A binder for this site on TssJ, a type VI secretion system lipoprotein from an unclassified Variovorax, faces a mixed chemical problem. Oily phenylalanine rings lie among acidic and basic side chains, so a partner has to cover nonpolar surface while accommodating charges of both signs.

Target sequence: MTTVAVSLTAGPDANPDARGRASPLTVRVYALKSPGPFEGADFFSLFEKDQATLGAELVQREEVLLRPGESKKLDFNLPPDAKAIGVMAAFRDLDRARWREVRPVTTGKAQSLDVLLGARQMRIDAK

Starting minibinder, 78 residues: MTEEQRKQVKEVKLKLYVLAAKFALQNGISPEGIEVEIHQGESEEGPAYIAFIVFSNGEQITLVAFNDPAEILKKYER

Backbone model:
Amino acid sequence: MTTVAVSLTAGPDANPDARGRASPLTVRVYALKSPGPFEGADFFSLFEKDQATLGAELVQREEVLLRPGESKKLDFNLPPDAKAIGVMAAFRDLDRARWREVRPVTTGKAQSLDVLLGARQMRIDAK
Amino acid sequence: MTEEQRKQVKEVKLKLYVLAAKFALQNGISPEGIEVEIHQGESEEGPAYIAFIVFSNGEQITLVAFNDPAEILKKYER
């Protein structure tokens, strides 16, 4: 088993709407056998048809809603063939957002990822 | 977007707002302050639409439909 703890934090300015106000942000976290299909998909196909888009590479998915300033934690207990964590977020200003990020995971080790979500971008810090 | 597409999106927004207000009342959420945004983007399948519906309690529904924005309404009702 591979244990991965994912901490998701939305900043106070996260995901501004058309009026510039920070807004709730839908975030999905995928455990993947390999990152290729996740990295290659367009946002809409991935968001709407993730099972078909990711196919056999999809091990597990989780979805949360983060309000500005909010943090949530997800715990994954994964089979050994899970090799990556992919994170996507449905930013309002999608055309200018860095809405996707991927990190490798080491099989058989307990690991932590800190996902930071800002106005139009995300960052994953591995620990 | 064409003028006709803008009219379709506006109609879908109004219908989503009505549906969201009804849902809020049924679930003890104030129907005041509900916000609906719809954006158009592109996918491998052609035009795509994403709708964000935010309720007064901070909950949000996010829906995606391809090609025809009216399909968002069908997805909401599922």

Every structure and outcome here reflects a computed view of the interface, with nothing measured in a lab. Each variant mutates the working design, meaning the best binder so far, and is compared with it. Mutations carry forward only where stated.

## Variant 1: positions 59 and 66

Binder Glu59 grazes target Leu65, while binder Phe66 rests against target Phe44, Glu48 and Lys49. True or false: mutating glutamate 59 to isoleucine and phenylalanine 66 to isoleucine strengthens predicted binding.

Result: False; predicted binding gets much weaker, and no reliable bound arrangement emerges. Losing the ring may be costly, but the pair cannot be disentangled here.

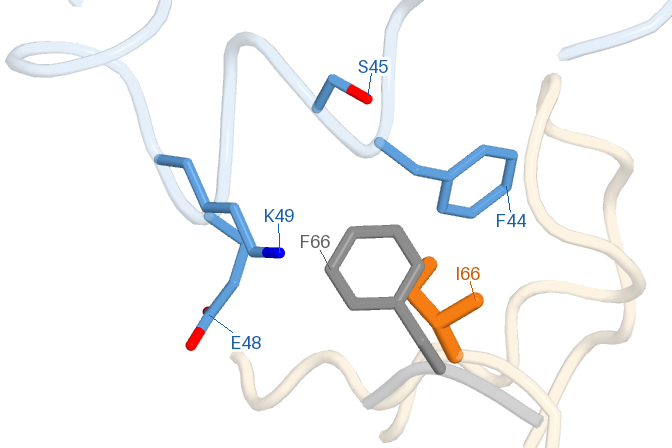
Phenylalanine 66 to isoleucine, overlaid on the earlier pose near target Phe44, Glu48 and Lys49, with the old side chain grey, the new one orange and target residues blue. Only one of the repeated predictions is pictured each time, with dashes for its possible hydrogen bonds; some don't hold up in repeat predictions, and the text doesn't count them.

## Variant 2: positions 42 and 52

Binder Glu42 brushes target Asp42 and Phe44; binder Phe52 lies against target Ala90 and Arg92. Up, down or flat: predicted binding after mutating glutamate 42 to methionine and phenylalanine 52 to methionine?

Result: Down, sharply. The binder cannot be placed with confidence. A flexible chain may substitute poorly for the flat ring, though either mutation could be responsible.

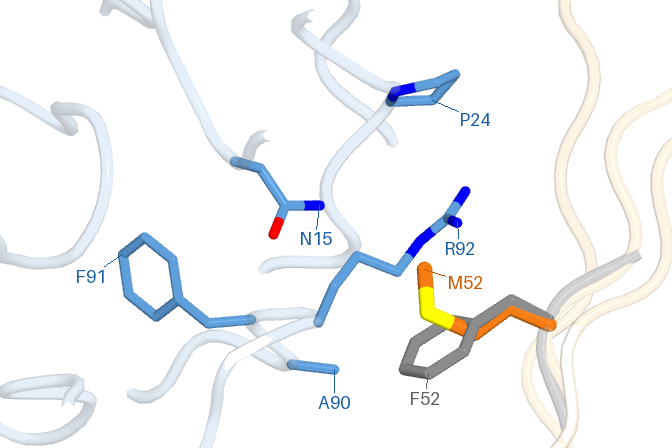
Phenylalanine 52 to methionine, overlaid on the earlier pose near target Ala90, Phe91 and Arg92.

## Variant 3: position 60

Binder Gln60 contacts target Pro24 and Leu65 and hydrogen-bonds to Arg92. Would you expect glutamine 60 to lysine to destabilise the complex?

Result: Yes, the predicted destabilisation is large, leaving the docking uncertain. A positive charge beside target Arg92 plausibly turns attraction into repulsion.

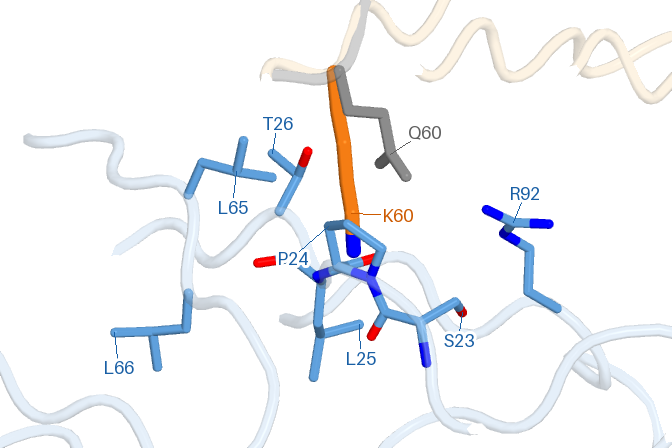
Glutamine 60 to lysine, overlaid on the earlier pose near target Pro24, Leu65 and Arg92.

## Variant 4: position 23

Phe23, in the binder's first helix, makes no lasting target contact. Could you check whether phenylalanine 23 to leucine gives the target a stronger partner?

Result: Yes, a stronger partner is predicted, and it becomes the working design. Leucine also stays off the target, so contacts do not explain the gain.

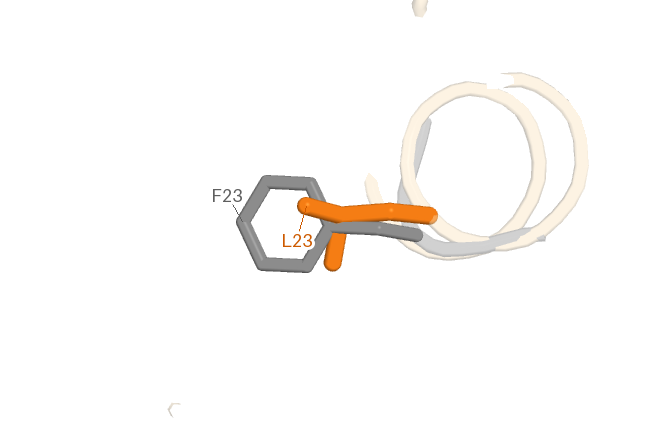
Phenylalanine 23 to leucine, with no target residue close enough to draw.

## Variant 5: positions 47 and 76

Neither Pro47, in the binder's second strand, nor Tyr76, in its second helix, steadily touches the target. True or false: proline 47 to threonine with tyrosine 76 to phenylalanine strengthens predicted binding.

Result: True, predicted binding improves, and both mutations are kept. Neither new residue engages the target, but binder Ser43 now leans on target Phe44. Replacing proline may relax the strand and adjoining loop, although neither mutation is tested alone.

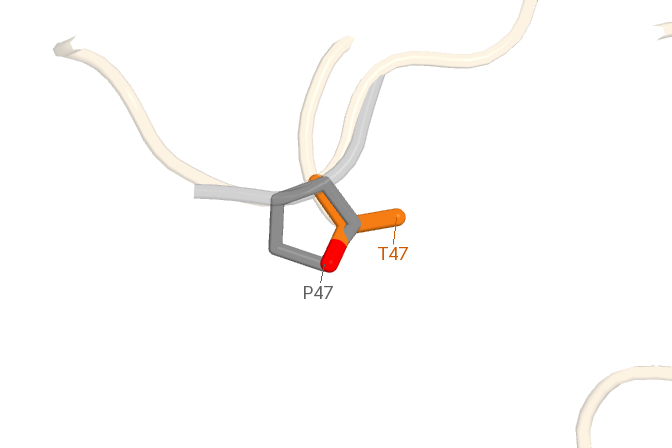
Proline 47 to threonine, with no target residue within drawing range.

## Variant 6: position 52

Phe52, in the binder's second strand, currently lies against target Arg92. Up, down or flat: predicted binding after phenylalanine 52 to aspartate?

Result: Far down, with no dependable model of the complex. Aspartate could in principle pair with arginine, but this position seems to need a broad nonpolar face. Partly burying a carboxylate also costs it favourable interactions with water.

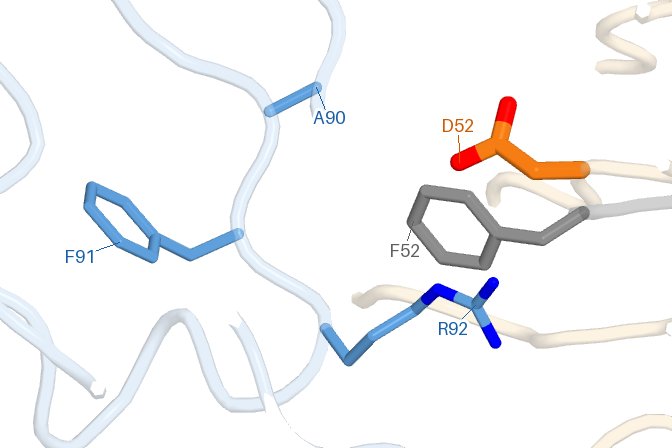
Phenylalanine 52 to aspartate, overlaid on the earlier pose near target Ala90, Phe91 and Arg92.

## Variant 7: position 45

Glu45, in a binder loop, forms a salt bridge with target Lys49. Would you expect glutamate 45 to lysine to destabilise the complex?

Result: No, predicted stability stays about the same. The lysine pairs with target Glu48 instead. Binder His39 gains contact with target Arg92, while binder Glu44 loses its backbone hydrogen bond to target Asp42. With both charges available nearby, one salt bridge apparently replaces another.

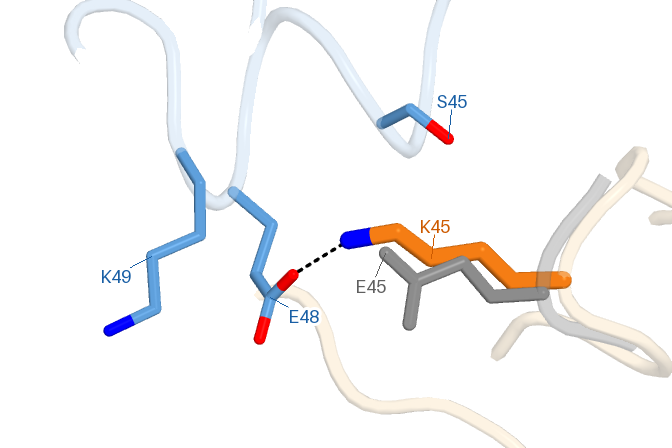
Glutamate 45 to lysine, beside target Ser45, Glu48 and Lys49.

## Variant 8: position 44

Binder Glu44, in the same loop, makes a backbone hydrogen bond to target Asp42 despite their like charges. Does glutamate 44 to aspartate give the target a stronger partner?

Result: No, an equivalent one is predicted. The hydrogen bond and the unfavourable charge pairing persist, probably because shortening the side chain preserves both backbone and charge.

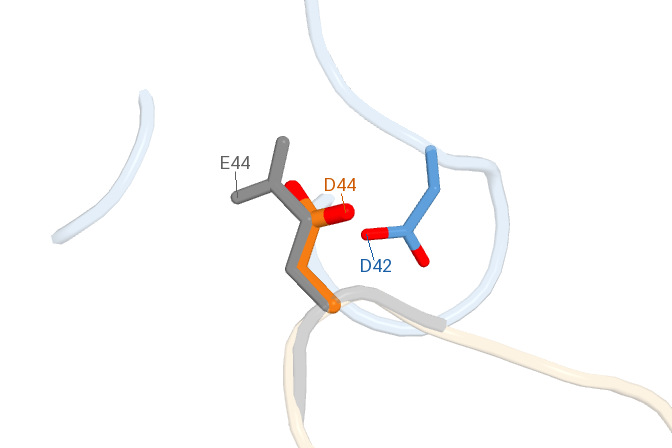
Glutamate 44 to aspartate, beside target Asp42.

## Variant 9: position 42

Glu42, in the binder's first strand, only skims target Phe44. True or false: glutamate 42 to arginine strengthens predicted binding.

Result: True, predicted binding improves, and Arg42 joins the working design. It makes only glancing contact with target Asp42 and Phe44. The charge reversal may ease repulsion between this acidic stretch of binder and target Asp42, but no salt bridge appears.

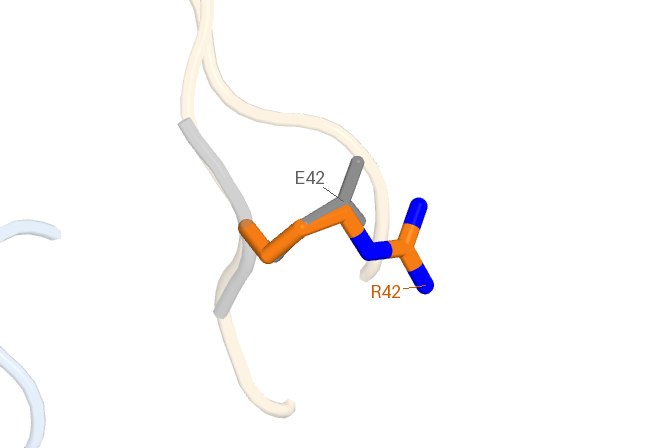
Glutamate 42 to arginine, with no target residue near enough to show.

## Variant 10: position 66

Phe66, in the binder's third strand, spans target Phe44, Glu48 and Lys49. Up, down or flat: predicted binding after phenylalanine 66 to methionine?

Result: Down. Methionine retains only target Phe44, and elsewhere binder Glu37 loses its hydrogen bond to the backbone of target Ala18. The ring's breadth probably lets it cover the hydrocarbon stems of the charged residues too.

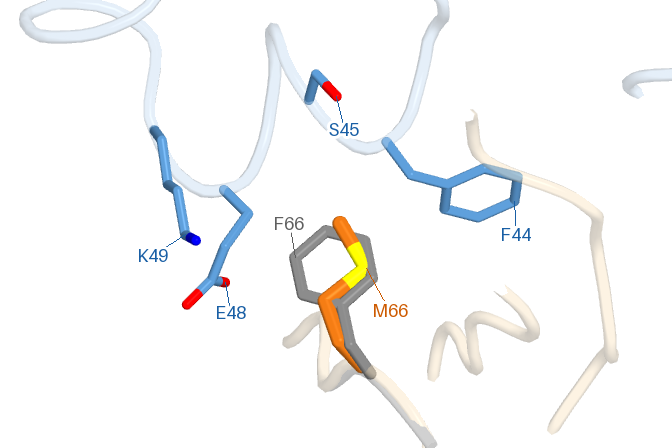
Phenylalanine 66 to methionine, beside target Phe44, Glu48 and Lys49.

## Variant 11: position 58

Gly58, in the binder's third strand, makes a backbone hydrogen bond to target Arg67. Would you expect glycine 58 to tyrosine to destabilise the complex?

Result: No, computed stability is essentially unchanged. Tyrosine settles against target Pro24, Arg67 and Pro68, but the hydrogen bond disappears. The gain and loss may cancel.

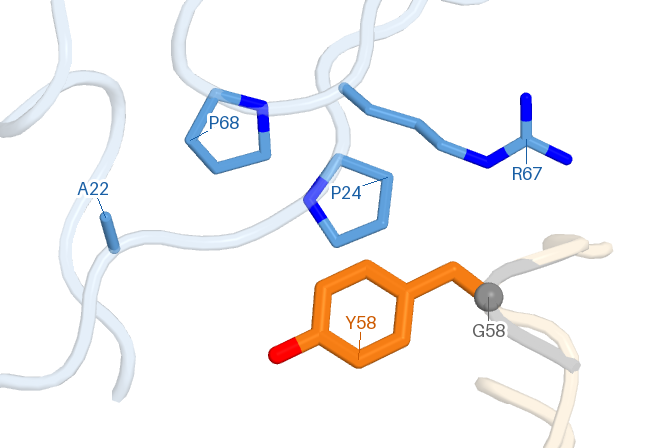
Glycine 58 to tyrosine, beside target Pro24, Arg67 and Pro68.

## Variant 12: position 43

Binder loop residue Ser43 hydrogen-bonds to target Asp42 and Ser45 and touches Phe44. Could you check whether serine 43 to aspartate makes a stronger partner?

Result: No, a much weaker one is predicted. Aspartate still bonds to target Ser45, but leaves Phe44 and presses against Asp42. Replacing a hydrogen-bond donor with a negative charge beside an acid likely explains the drop.

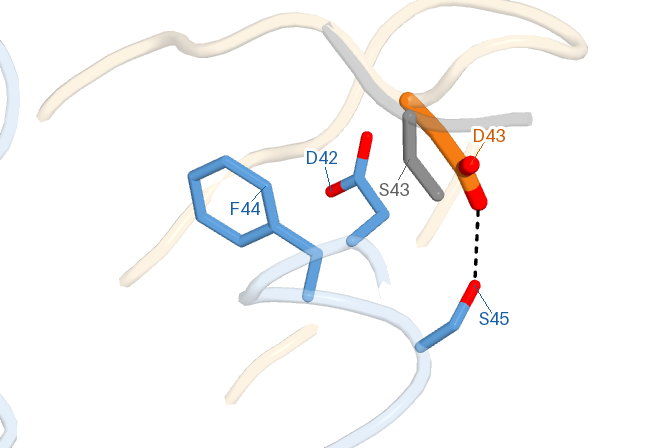
Serine 43 to aspartate, beside target Asp42, Phe44 and Ser45.

## Variant 13: position 48

Ala48, in the binder's second strand, sits against target Phe44. True or false: alanine 48 to isoleucine strengthens predicted binding.

Result: False; predicted binding gets far weaker. Isoleucine still meets target Phe44, but the binder shifts. Its Ser43 loses hold of target Asp42, Phe44 and Ser45, while its Arg42 gains a backbone hydrogen bond to target Asp95. The branched side chain probably crowds a close fit.

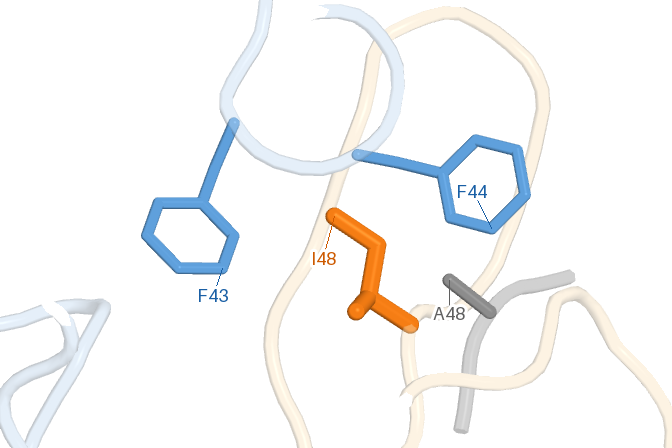
Alanine 48 to isoleucine, beside target Phe43 and Phe44.

## Variant 14: positions 62 and 64

On the binder's third strand, Thr62 touches target Phe47, and Val64 touches target Phe44, Phe47 and Glu48. Up, down or flat: predicted binding after threonine 62 to valine with valine 64 to alanine?

Result: Steeply down, without a trustworthy bound position. Alanine may leave a gap over the target's rings, though losing threonine's hydroxyl could also matter.

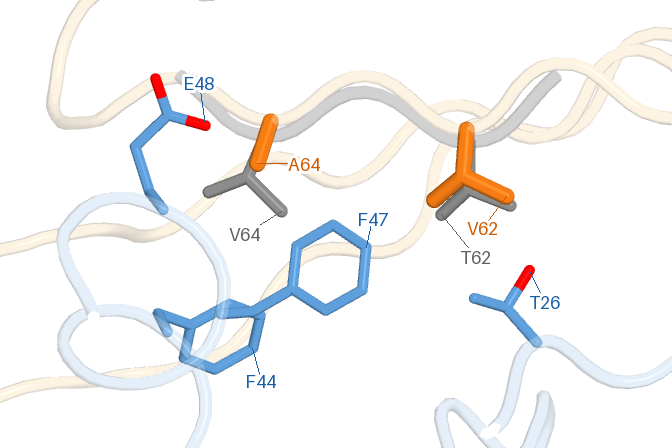
Valine 64 to alanine and threonine 62 to valine, overlaid on the earlier pose near target Thr26, Phe44, Phe47 and Glu48.

## Variant 15: position 59

Glu59, on the binder's third strand, now forms a salt bridge with target Arg67. Would you expect glutamate 59 to methionine to destabilise the complex?

Result: No, modelled stability holds roughly steady. Methionine just brushes target Leu65, and both the salt bridge and binder Gly58's hydrogen bond to target Arg67 vanish. These polar contacts seem to add little net benefit, perhaps because water competes for them.

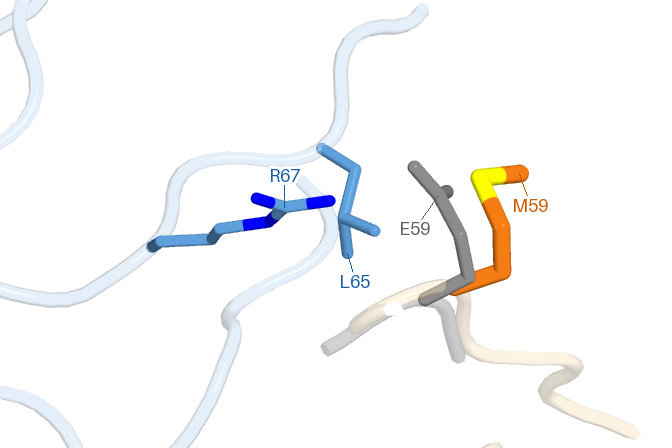
Glutamate 59 to methionine, beside target Leu65 and Arg67.

## Variant 16: positions 59 and 66

Binder Glu59 pairs with target Arg67, and binder Phe66 covers target Phe44, Glu48 and Lys49. Does glutamate 59 to serine with phenylalanine 66 to glutamine give the target a stronger partner?

Result: No, a weaker one is predicted. Serine scarcely reaches target Leu65, and glutamine trades the ring's packing for a hydrogen bond to target Glu48. Binder Glu37 and Ser43 also lose hydrogen bonds. Since position 59 tolerates methionine, the missing ring is the likelier cause, though this pair cannot prove it.

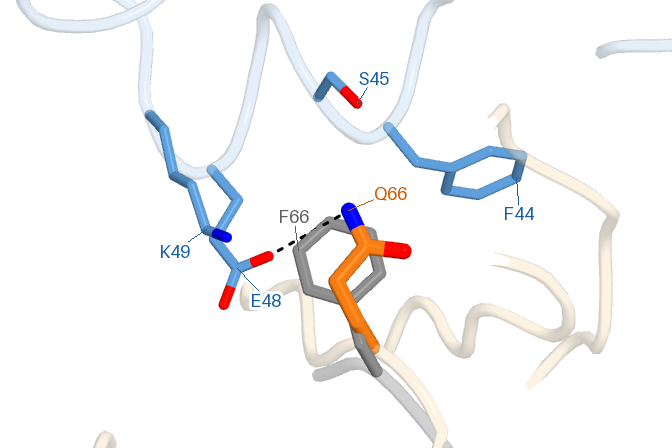
Phenylalanine 66 to glutamine, beside target Phe44, Glu48 and Lys49.

## Variant 17: position 66

Binder Phe66 lies across target Phe44, Glu48 and Lys49. True or false: phenylalanine 66 to leucine strengthens predicted binding.

Result: False; predicted binding gets weaker. Leucine hardly reaches those residues, and binder Glu37 again loses its hydrogen bond to target Ala18. As with methionine, being nonpolar seems insufficient without the ring's size and shape.

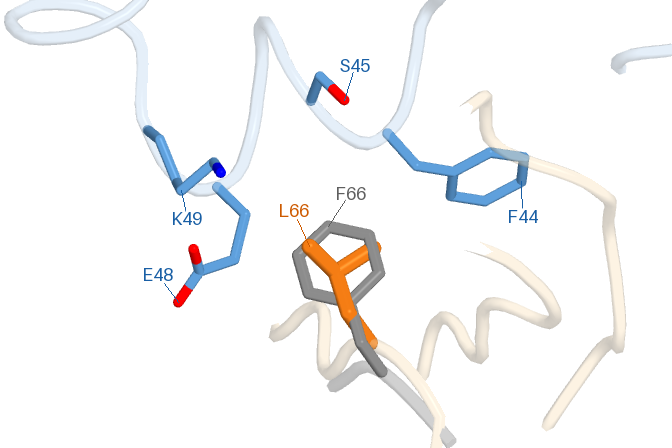
Phenylalanine 66 to leucine, beside target Phe44, Glu48 and Lys49.

## Variant 18: positions 37 and 60

Glu37, on the binder's first strand, pairs with target Arg92 and hydrogen-bonds to Ala18, but sits against acidic Asp17. Binder Gln60 touches target Pro24 and Leu65 and bonds to Arg92. Up, down or flat: predicted binding after glutamate 37 to tyrosine with glutamine 60 to leucine?

Result: Flat. Tyrosine rests on target Arg92 and hydrogen-bonds to its backbone, while leucine contacts target Pro24, Leu25 and Leu65. Binder Glu35 takes over the salt bridge, and binder His39 reaches target Leu94 and Asp95. The rearranged network apparently compensates for what is lost.

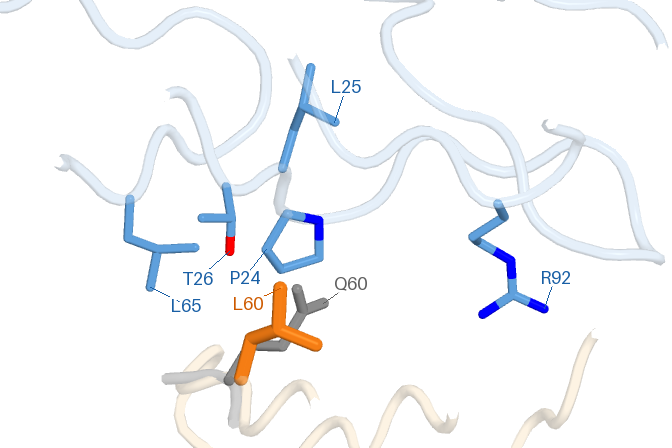
Glutamine 60 to leucine, beside target Pro24, Leu25, Leu65 and Arg92.

## Variant 19: position 48

Binder Ala48 nestles against target Phe44. Would you expect alanine 48 to tryptophan to destabilise the complex?

Result: Yes, the complex is predicted to be less stable. Tryptophan touches target Phe44 and Glu48, but binder Ser43 loses its hydrogen bonds and its Phe44 contact, merely resting on target Asp42. Both replacements at position 48 dislodge this serine, suggesting a shared cause. Size alone cannot be the explanation, since the smaller isoleucine fares worse.

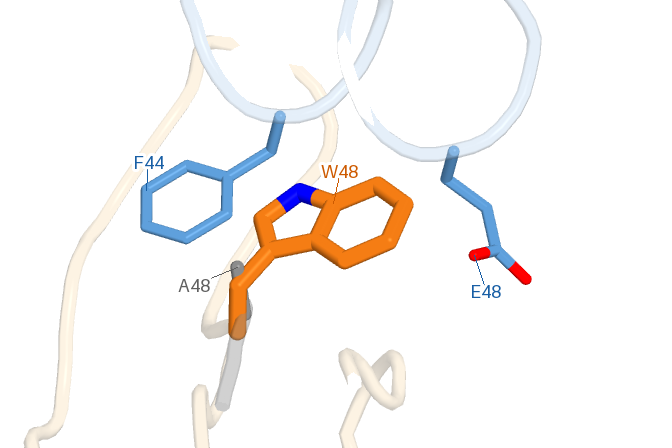
Alanine 48 to tryptophan, beside target Phe44 and Glu48.

## What this target wants

The best design is variant 9, which carries phenylalanine 23 to leucine, glutamate 42 to arginine, proline 47 to threonine and tyrosine 76 to phenylalanine. Its predicted binding is far better than that of the start, and its interface is modelled with confidence.

Final sequence: MTEEQRKQVKEVKLKLYVLAAKLALQNGISPEGIEVEIHQGRSEEGTAYIAFIVFSNGEQITLVAFNDPAEILKKFER

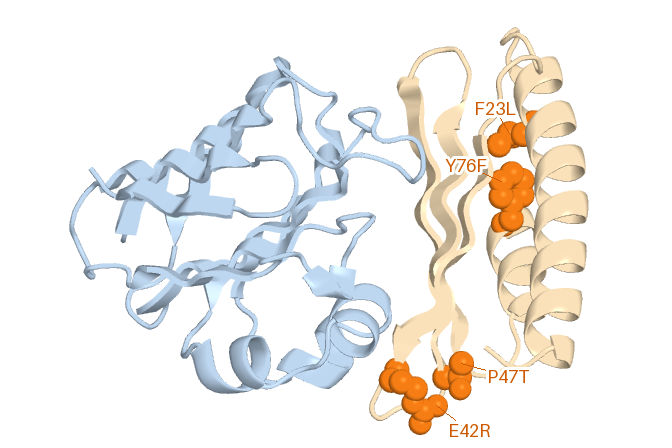
The whole final complex, with the target pale blue, the binder pale orange and side chains that differ from the start as orange spheres.

The predictions favour a binder whose strands cover target Phe43, Phe44 and Phe47, here using binder Ala48, Ile50, Thr62, Val64 and Phe66. Position 66 does best with its aromatic ring, and position 48 with a small side chain. Thr62 and Val64 are worth keeping, although they are tested only together. Against target Ala90 and Arg92, the favoured residue is binder Phe52.

Around this core, the predictions favour a small hydrogen-bond donor at binder position 43 and an uncharged residue at 60. They argue against placing like charges there, beside target Asp42 and Arg92 respectively, and against enlarging position 48 or removing the rings at 52 and 66.

Binder positions 44, 45, 58 and 59 tolerate the single mutations tried without benefiting. All the predicted gains come from residues with little or no direct target contact, so the favoured approach is to preserve the central packing and adjust the surrounding scaffold and charge.